Fitting a minibinder to the edge of an ATPase sheet

An exposed β-strand poses an awkward chemical problem. Its backbone needs hydrogen-bond partners to replace water, while the side chains around it mix oily surfaces with charges. This site, on an AAA+ superfamily ATPase from Gammaproteobacteria, offered such a strand flanked by helices and loops. The structures here were computed, and every reported effect on binding came from a calculation rather than an experiment.

The target sequence: MPLVIEQDDRLWGVEVKKVASVQSKDGRGLARLAEQAGPSWQGGILLYTGTNTLRLEDIPSAFAVPMDQLWNKDIR

The starting 89-residue minibinder: MEKLSKEELKEIARIAAEKALEILEKVEGDEVPEEIQKEAEKITEEIVEQLKEKLPGFSIKRAPFDENIKNGIILQNGGVKLAVFISLN

Structure prediction before any mutation:
């Protein structure tokens, strides 16, 4: 098991992918991390090349966030 | 550390995204050539080195997460852990 998550850890995930539109296969890395982390999962973002911030409905507390926001605005 | 600041998260995300784009612009279609996979490993190491320089208070190391996520990075400070990775496909 390559990733070790302790009981008191608070885990965030950041996945980077070059896609302009989010499809069902996108965010699978975040989904796997959230599953492994269980209660320790705090949330995640999928940095992508689209234009809108979108909720990733299949992943707890996760959003697809445009990379452009890194250059111009704070991430939230 | 109990919380990751917005400035720290933005810097981590920016470094990762800028470096990841160098390799992601070379990926076409669903298949990733072995050469590109090896280049992605180098890019991941470069991200680790830049993060160590910018965030000396964090423990930062490369960590594959499973058979499908081989280019992962773990940053940790106190009870806060952040997993960063590049999806080639």
């Amino acid at each position: 098991m390559p990733l070790v998550i302790e009981q008191d850890d608070r885990l965030w995930g950041v996945e980077v992918k070059k896609v302009a539109s989010v499809q069902s296969k996108d965010g699978r890395g975040l989904a796997r991390l959230a599953e492994q982390a269980g209660p320790s999962w705090q949330g995640g973002i999928l940095l992508y090349t689209g234009t809108n911030t979108l909720r990733l409905e299949d992943i707890p507390s996760a959003f697809a966030v445009p990379m452009d926001q890194l250059w111009n605005k704070d991430i939230r | 550390m109990e919380k990751l600041s917005k400035e720290e998260l933005k810097e981590i995300a920016r470094i990762a995204a800028e470096k990841a784009l160098e390799i992601l612009e070379k990926v076409e279609g669903d298949e990733v050539p072995e050469e590109i996979q090896k280049e992605a490993e180098k890019i991941t190491e470069e991200i680790v080195e830049q993060l160590k320089e910018k965030l000396p208070g964090f423990s930062i190391k490369r960590a594959p997460f499973d058979e499908n996520i081989k280019n992962g990075i773990i940053l940790q400070n106190g009870g806060v852990k952040l997993a960063v990775f590049i999806s080639l496909n």

The binder's third strand paired with the target from Arg10 to Val16, and its first helix lay against target Met67, Leu70 and Trp71. Each variant was built on the baseline, the best design so far. Below, edited residues belong to the binder, and the residues they touched belong to the target.

The first variant changed alanine 13 to arginine and leucine 24 to isoleucine. Ala13 had rested on Leu70, and Leu24 on Val16, Lys17 and Lys18. Predicted binding fell sharply. Ile24 kept the same partners, while Arg13 also reached Ile45. Burying a long, charged side chain among hydrocarbons may have been costly, though the edits were not separated.

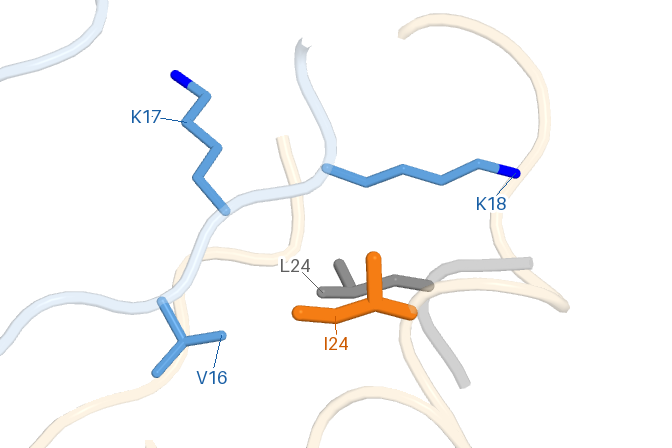
Leucine 24 to isoleucine beside Val16, Lys17 and Lys18, with the old side chain gray, the new one orange and target residues blue. Dashes in these pictures mark polar contacts in a single prediction; some don't hold up in repeat predictions, and the text doesn't count them.

Leucine 24 to phenylalanine came with glutamate 25 to aspartate, in a loop where Glu25 only grazed Lys18. Modelled binding held about steady. Phe24 touched what leucine had, and Asp25 formed a salt bridge with Lys18, perhaps too exposed to water to add much.

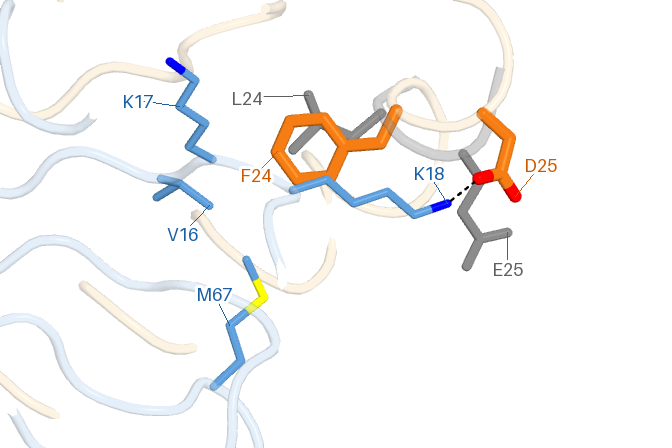
Leucine 24 to phenylalanine and glutamate 25 to aspartate, with target Val16, Lys17, Lys18 and Met67.

Leucine 24 to arginine was paired with glutamate 45 to aspartate, in the second helix and without lasting target contact. With these edits the computed complex strengthened, and both were carried forward. Arg24 merely brushed Lys18, Asp45 stayed clear, and binder Asp30 lost its salt bridge to target Lys25. However, the backbones of binder Leu21 and Ile23 now hydrogen-bonded to Lys18, suggesting that the loop had settled more favorably.

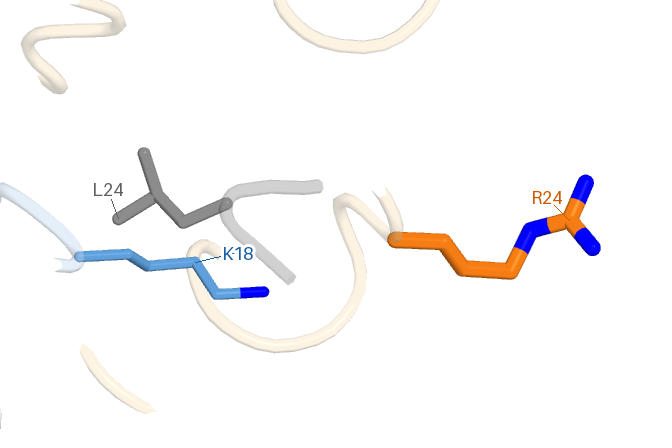
Leucine 24 to arginine near target Lys18, with the old binder laid onto the new pose.

Next came glutamate 2 to aspartate and phenylalanine 85 to asparagine. Glu2 had no stable partner in this baseline, whereas Phe85, on the pairing strand, nestled among Val14, Glu15, Gly29, Leu30 and Leu33. Binding was expected to deteriorate greatly, and the model could not place the binder reliably. A small polar amide was probably a poor filling for that largely oily pocket.

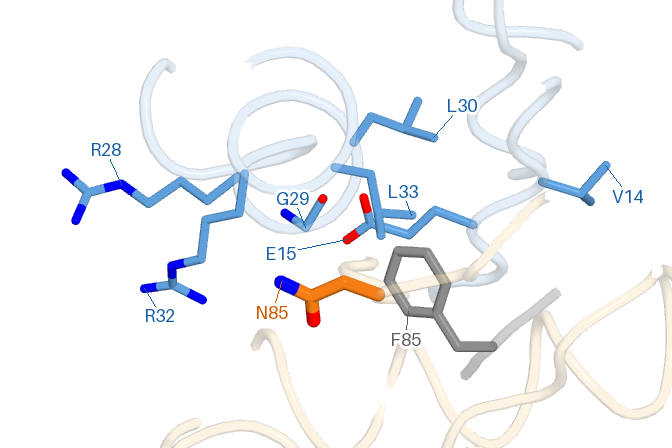
Phenylalanine 85 to asparagine near target Val14, Gly29, Leu30 and Leu33, laid onto the earlier pose.

Lysine 81 to isoleucine altered a strand residue that made a salt bridge with Asp9 and a hydrogen bond to the Val4 backbone. This edit impaired predicted binding. Ile81 preserved the backbone pairing with Arg10 and Trp12 and lay against Asp9 and Leu11, but hydrocarbon apparently could not replace the amino group's polar bonds.

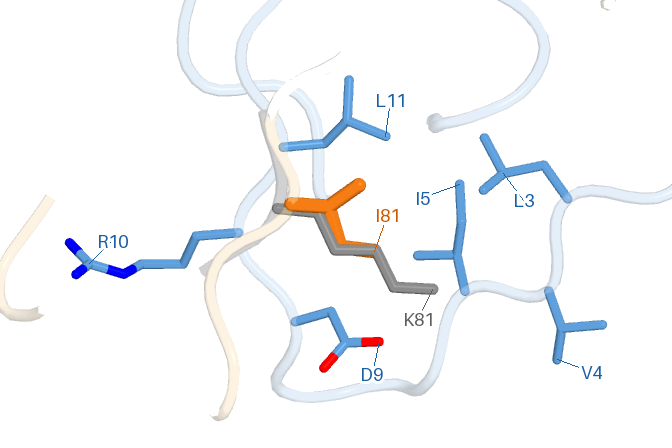
Lysine 81 to isoleucine, with target Val4, Asp9 and Leu11.

Lysine 26 to isoleucine, at a loop position skimming Lys18, accompanied phenylalanine 85 to leucine in the pocket by Leu30. Modelled binding dropped far below the baseline. Ile26 found no partner, and Leu85 kept its backbone bonds but lost side-chain contact with Val14 and Leu30. The pocket seemed to need the ring's bulk as well as its hydrophobicity, although Ile26 may have contributed.

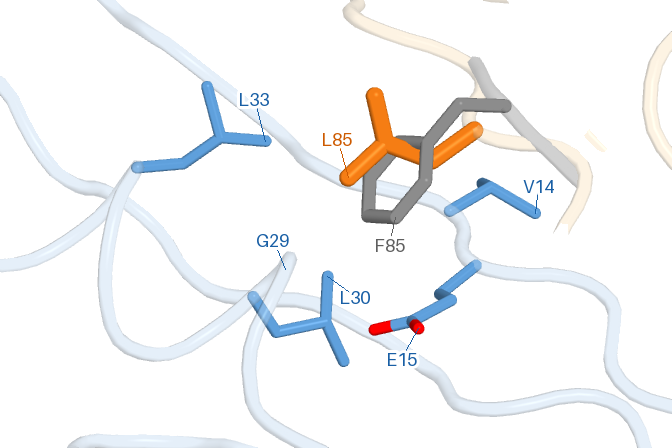
Phenylalanine 85 to leucine, with target Val14, Gly29, Leu30 and Leu33.

Another variant combined leucine 21 to isoleucine with lysine 81 to alanine. Leu21 had touched Lys18, Met67 and Trp71, and Lys81 had held Asp9 and Val4. The computed complex weakened greatly. Ile21 retained only Met67, the binder's backbone bonds to Lys18 vanished, and Ala81 kept just the strand pairing. Losses at both ends of the interface probably added up.

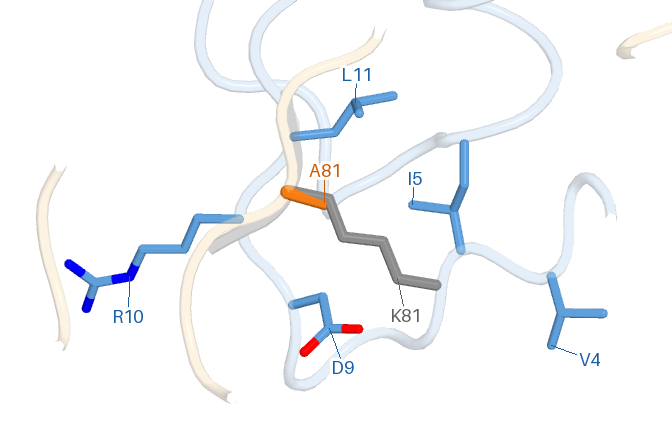
Lysine 81 to alanine, with target Val4, Asp9 and Arg10.

Phenylalanine 65 to glutamate and aspartate 66 to threonine changed a loop where Phe65 met Leu3 and Leu33, and Asp66 paired with Arg32. Binding was predicted to persist roughly unchanged. Neither new residue held onto the target, while binder Ile69 picked up Leu33. The original contacts may have been dispensable, or this shift compensated.

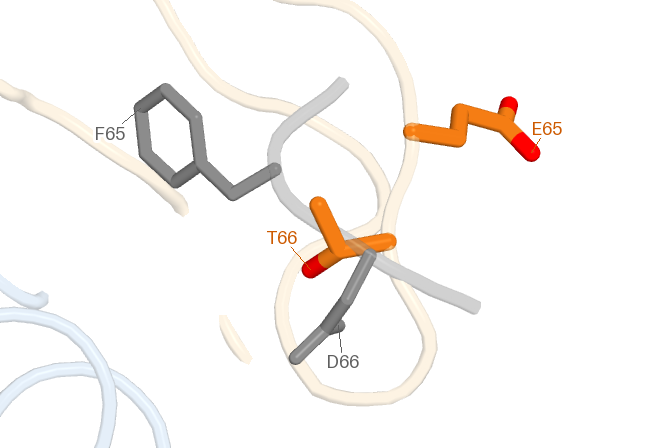
Phenylalanine 65 to glutamate and aspartate 66 to threonine, with the old binder laid onto the new pose and no target residue close enough to draw.

Glutamate 7 to glutamine, at a helix position free of steady target contact, was tried with lysine 81 to isoleucine, again replacing Asp9's partner. The pair impaired modelled binding. Gln7 stayed away from the target and Ile81 behaved as before, so the missing amino group was the likely cause.

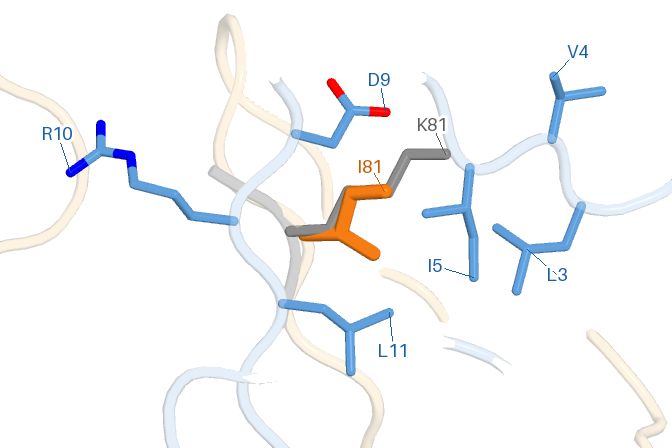
Lysine 81 to isoleucine beside target Val4, Asp9 and Leu11.

Leucine 9 to valine and alanine 20 to isoleucine both fell in the first helix, where Leu9 grazed Val14 and Ala20 sat against Val16. Predicted binding deteriorated severely, with no trustworthy pose. Isoleucine may have crowded Val16, and both replacements branch at the β-carbon, which helices tend to disfavor.

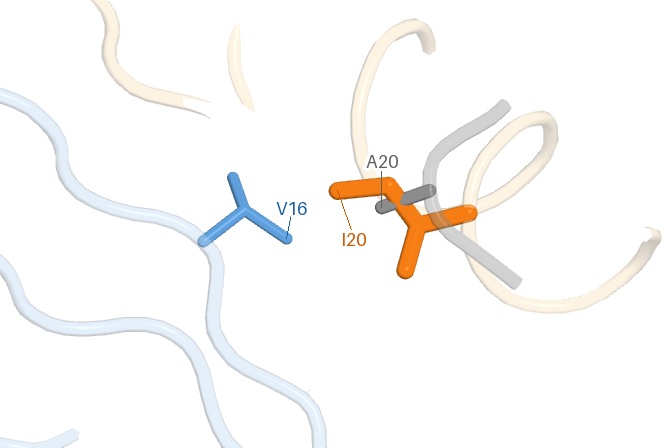
Alanine 20 to isoleucine beside target Val16.

Arginine 14 to tyrosine replaced a helix residue lying on Trp71. Owing to this edit alone, the computed complex became much weaker. Tyr14 touched both Leu70 and Trp71, so the contacts did not explain the loss. Perhaps arginine's charge or flexibility mattered.

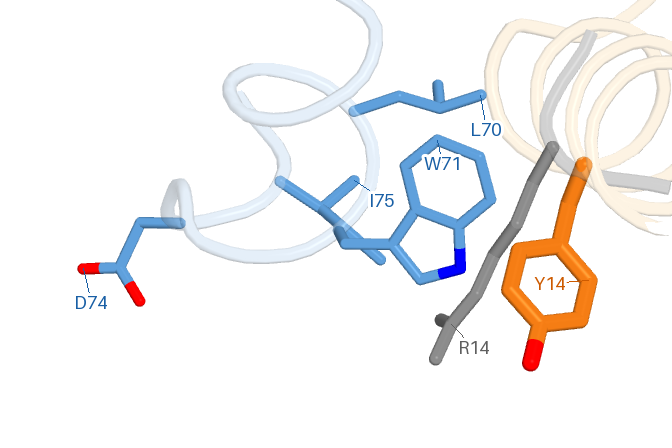
Arginine 14 to tyrosine, with target Leu70, Trp71, Asp74 and Ile75.

Alanine 13 to leucine, facing Leu70, came with isoleucine 86 to glutamate, a strand position just reaching Val16. Expected binding was far poorer, and the pose was uncertain. Like the arginine variant, this suggested limited room at position 13, though a charge at 86 could also have disturbed the binder's fold.

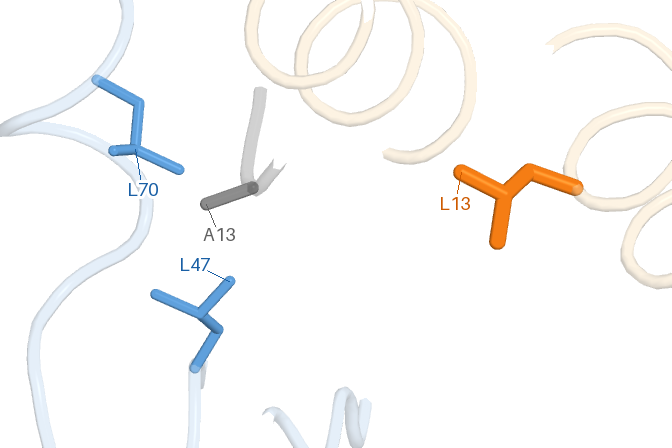
Alanine 13 to leucine near target Leu47 and Leu70, laid onto the earlier pose.

Lysine 61 to arginine was combined with glycine 79 to lysine. Lys61, in the first strand, had no regular partner, and Gly79 made a backbone bond with Arg10. These edits improved predicted binding and joined the baseline. Lys79 kept that bond and added salt bridges to Glu6 and Asp8, while Arg61 hydrogen-bonded to the Met1 backbone. Positive charge plausibly suited this acidic loop, but either edit could have supplied the gain.

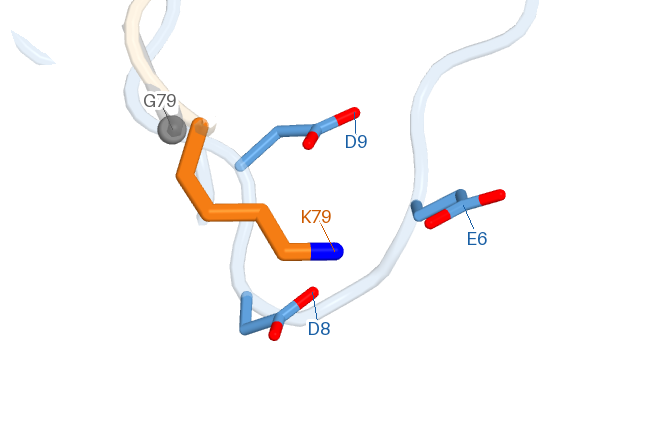
Glycine 79 to lysine, with target Glu6, Asp8 and Asp9.

Alanine 16 to glutamate, at a helix position close to Val16, came with lysine 81 to aspartate, opposite Asp9. Modelled binding fell steeply, leaving no dependable pose. Asp81 presumably repelled Asp9, and Glu16 may have forced a charge against hydrocarbon.

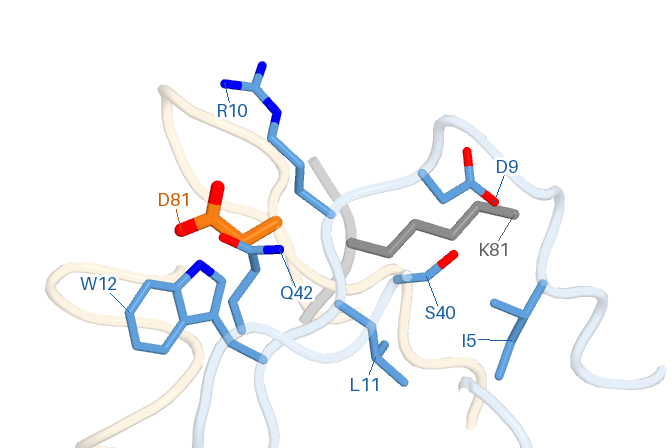
Lysine 81 to aspartate near target Asp9 and Arg10, laid onto the earlier pose.

Glutamate 18 to lysine, on the helix beside Trp71, was paired with lysine 81 to isoleucine at the Asp9 contact. The computed complex weakened. Lys18 of the binder still touched Trp71, although binder Arg14 no longer did. Ile81 again lacked lysine's polar bonds, which could account for the decline.

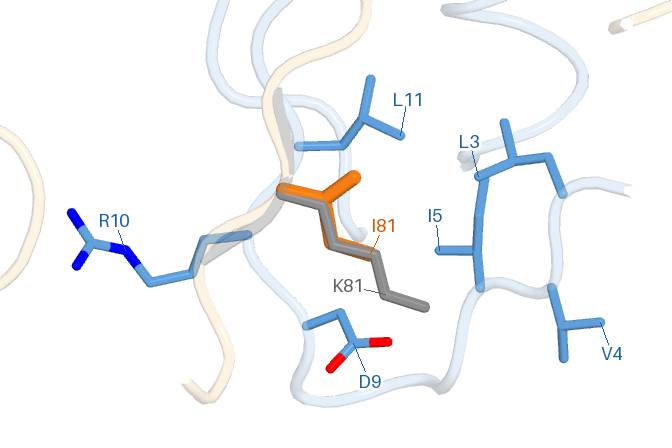
Lysine 81 to isoleucine among target Val4, Asp9 and Leu11.

Leucine 82 to valine shortened a strand residue that only skimmed Leu11 and Trp12. For this variant, predicted binding improved, and the edit was kept. Val82 settled against Trp12. Elsewhere, binder Ala13 reached target Leu47, and binder Pro64 made a backbone bond with target Leu3. Valine favors β-strands, and its smaller size may have let the surfaces close together.

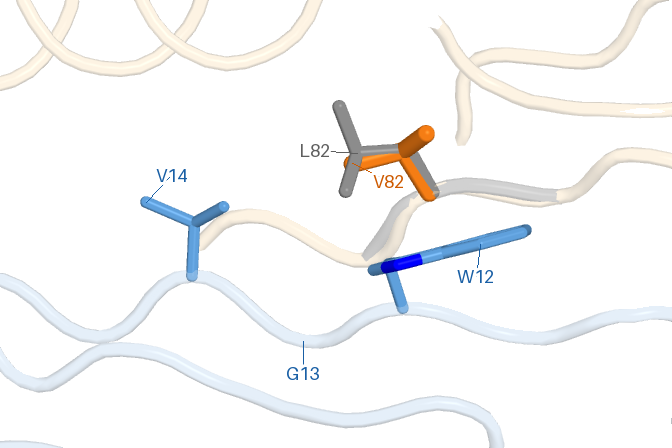
Leucine 82 to valine, with target Trp12, Gly13 and Val14.

That variant was the best overall, carrying Arg24, Asp45, Arg61, Lys79 and Val82. Its interface was modelled confidently, and its predicted binding far exceeded the starting design's, although the salt bridges from Lys79 did not persist.

The final sequence: MEKLSKEELKEIARIAAEKALEIREKVEGDEVPEEIQKEAEKITDEIVEQLKEKLPGFSIRRAPFDENIKNGIILQNGKVKVAVFISLN

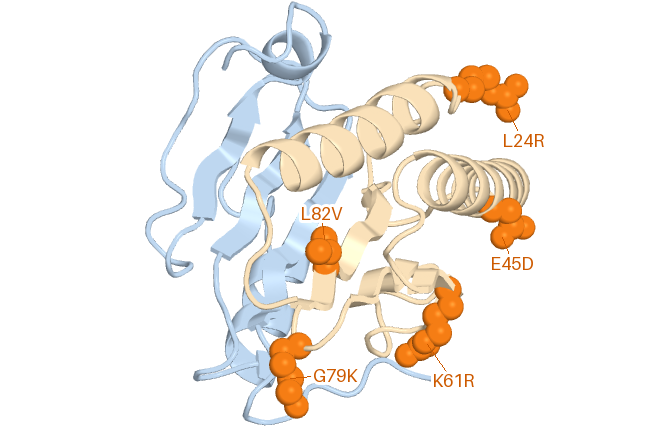
The final complex, with the target pale blue, the binder pale orange and changed side chains as orange spheres.

For this target, the predictions favored a binder strand paired along Arg10 to Val16, with lysine at binder position 81 to meet Asp9 and the Val4 backbone, and compact valine at 82 against Trp12. Evidence from paired edits also favored phenylalanine at 85 in the pocket by Leu30, small residues at 13, 16 and 20, leucine at 21, backbone bonds to target Lys18, and basic side chains at 61 and 79 near the target's N-terminus. Binder positions 65 and 66 appeared forgiving. The predictions argued against removing or reversing the charge at 81, replacing arginine 14 with tyrosine and, more tentatively, shrinking the side chain at 85 or crowding the helix face.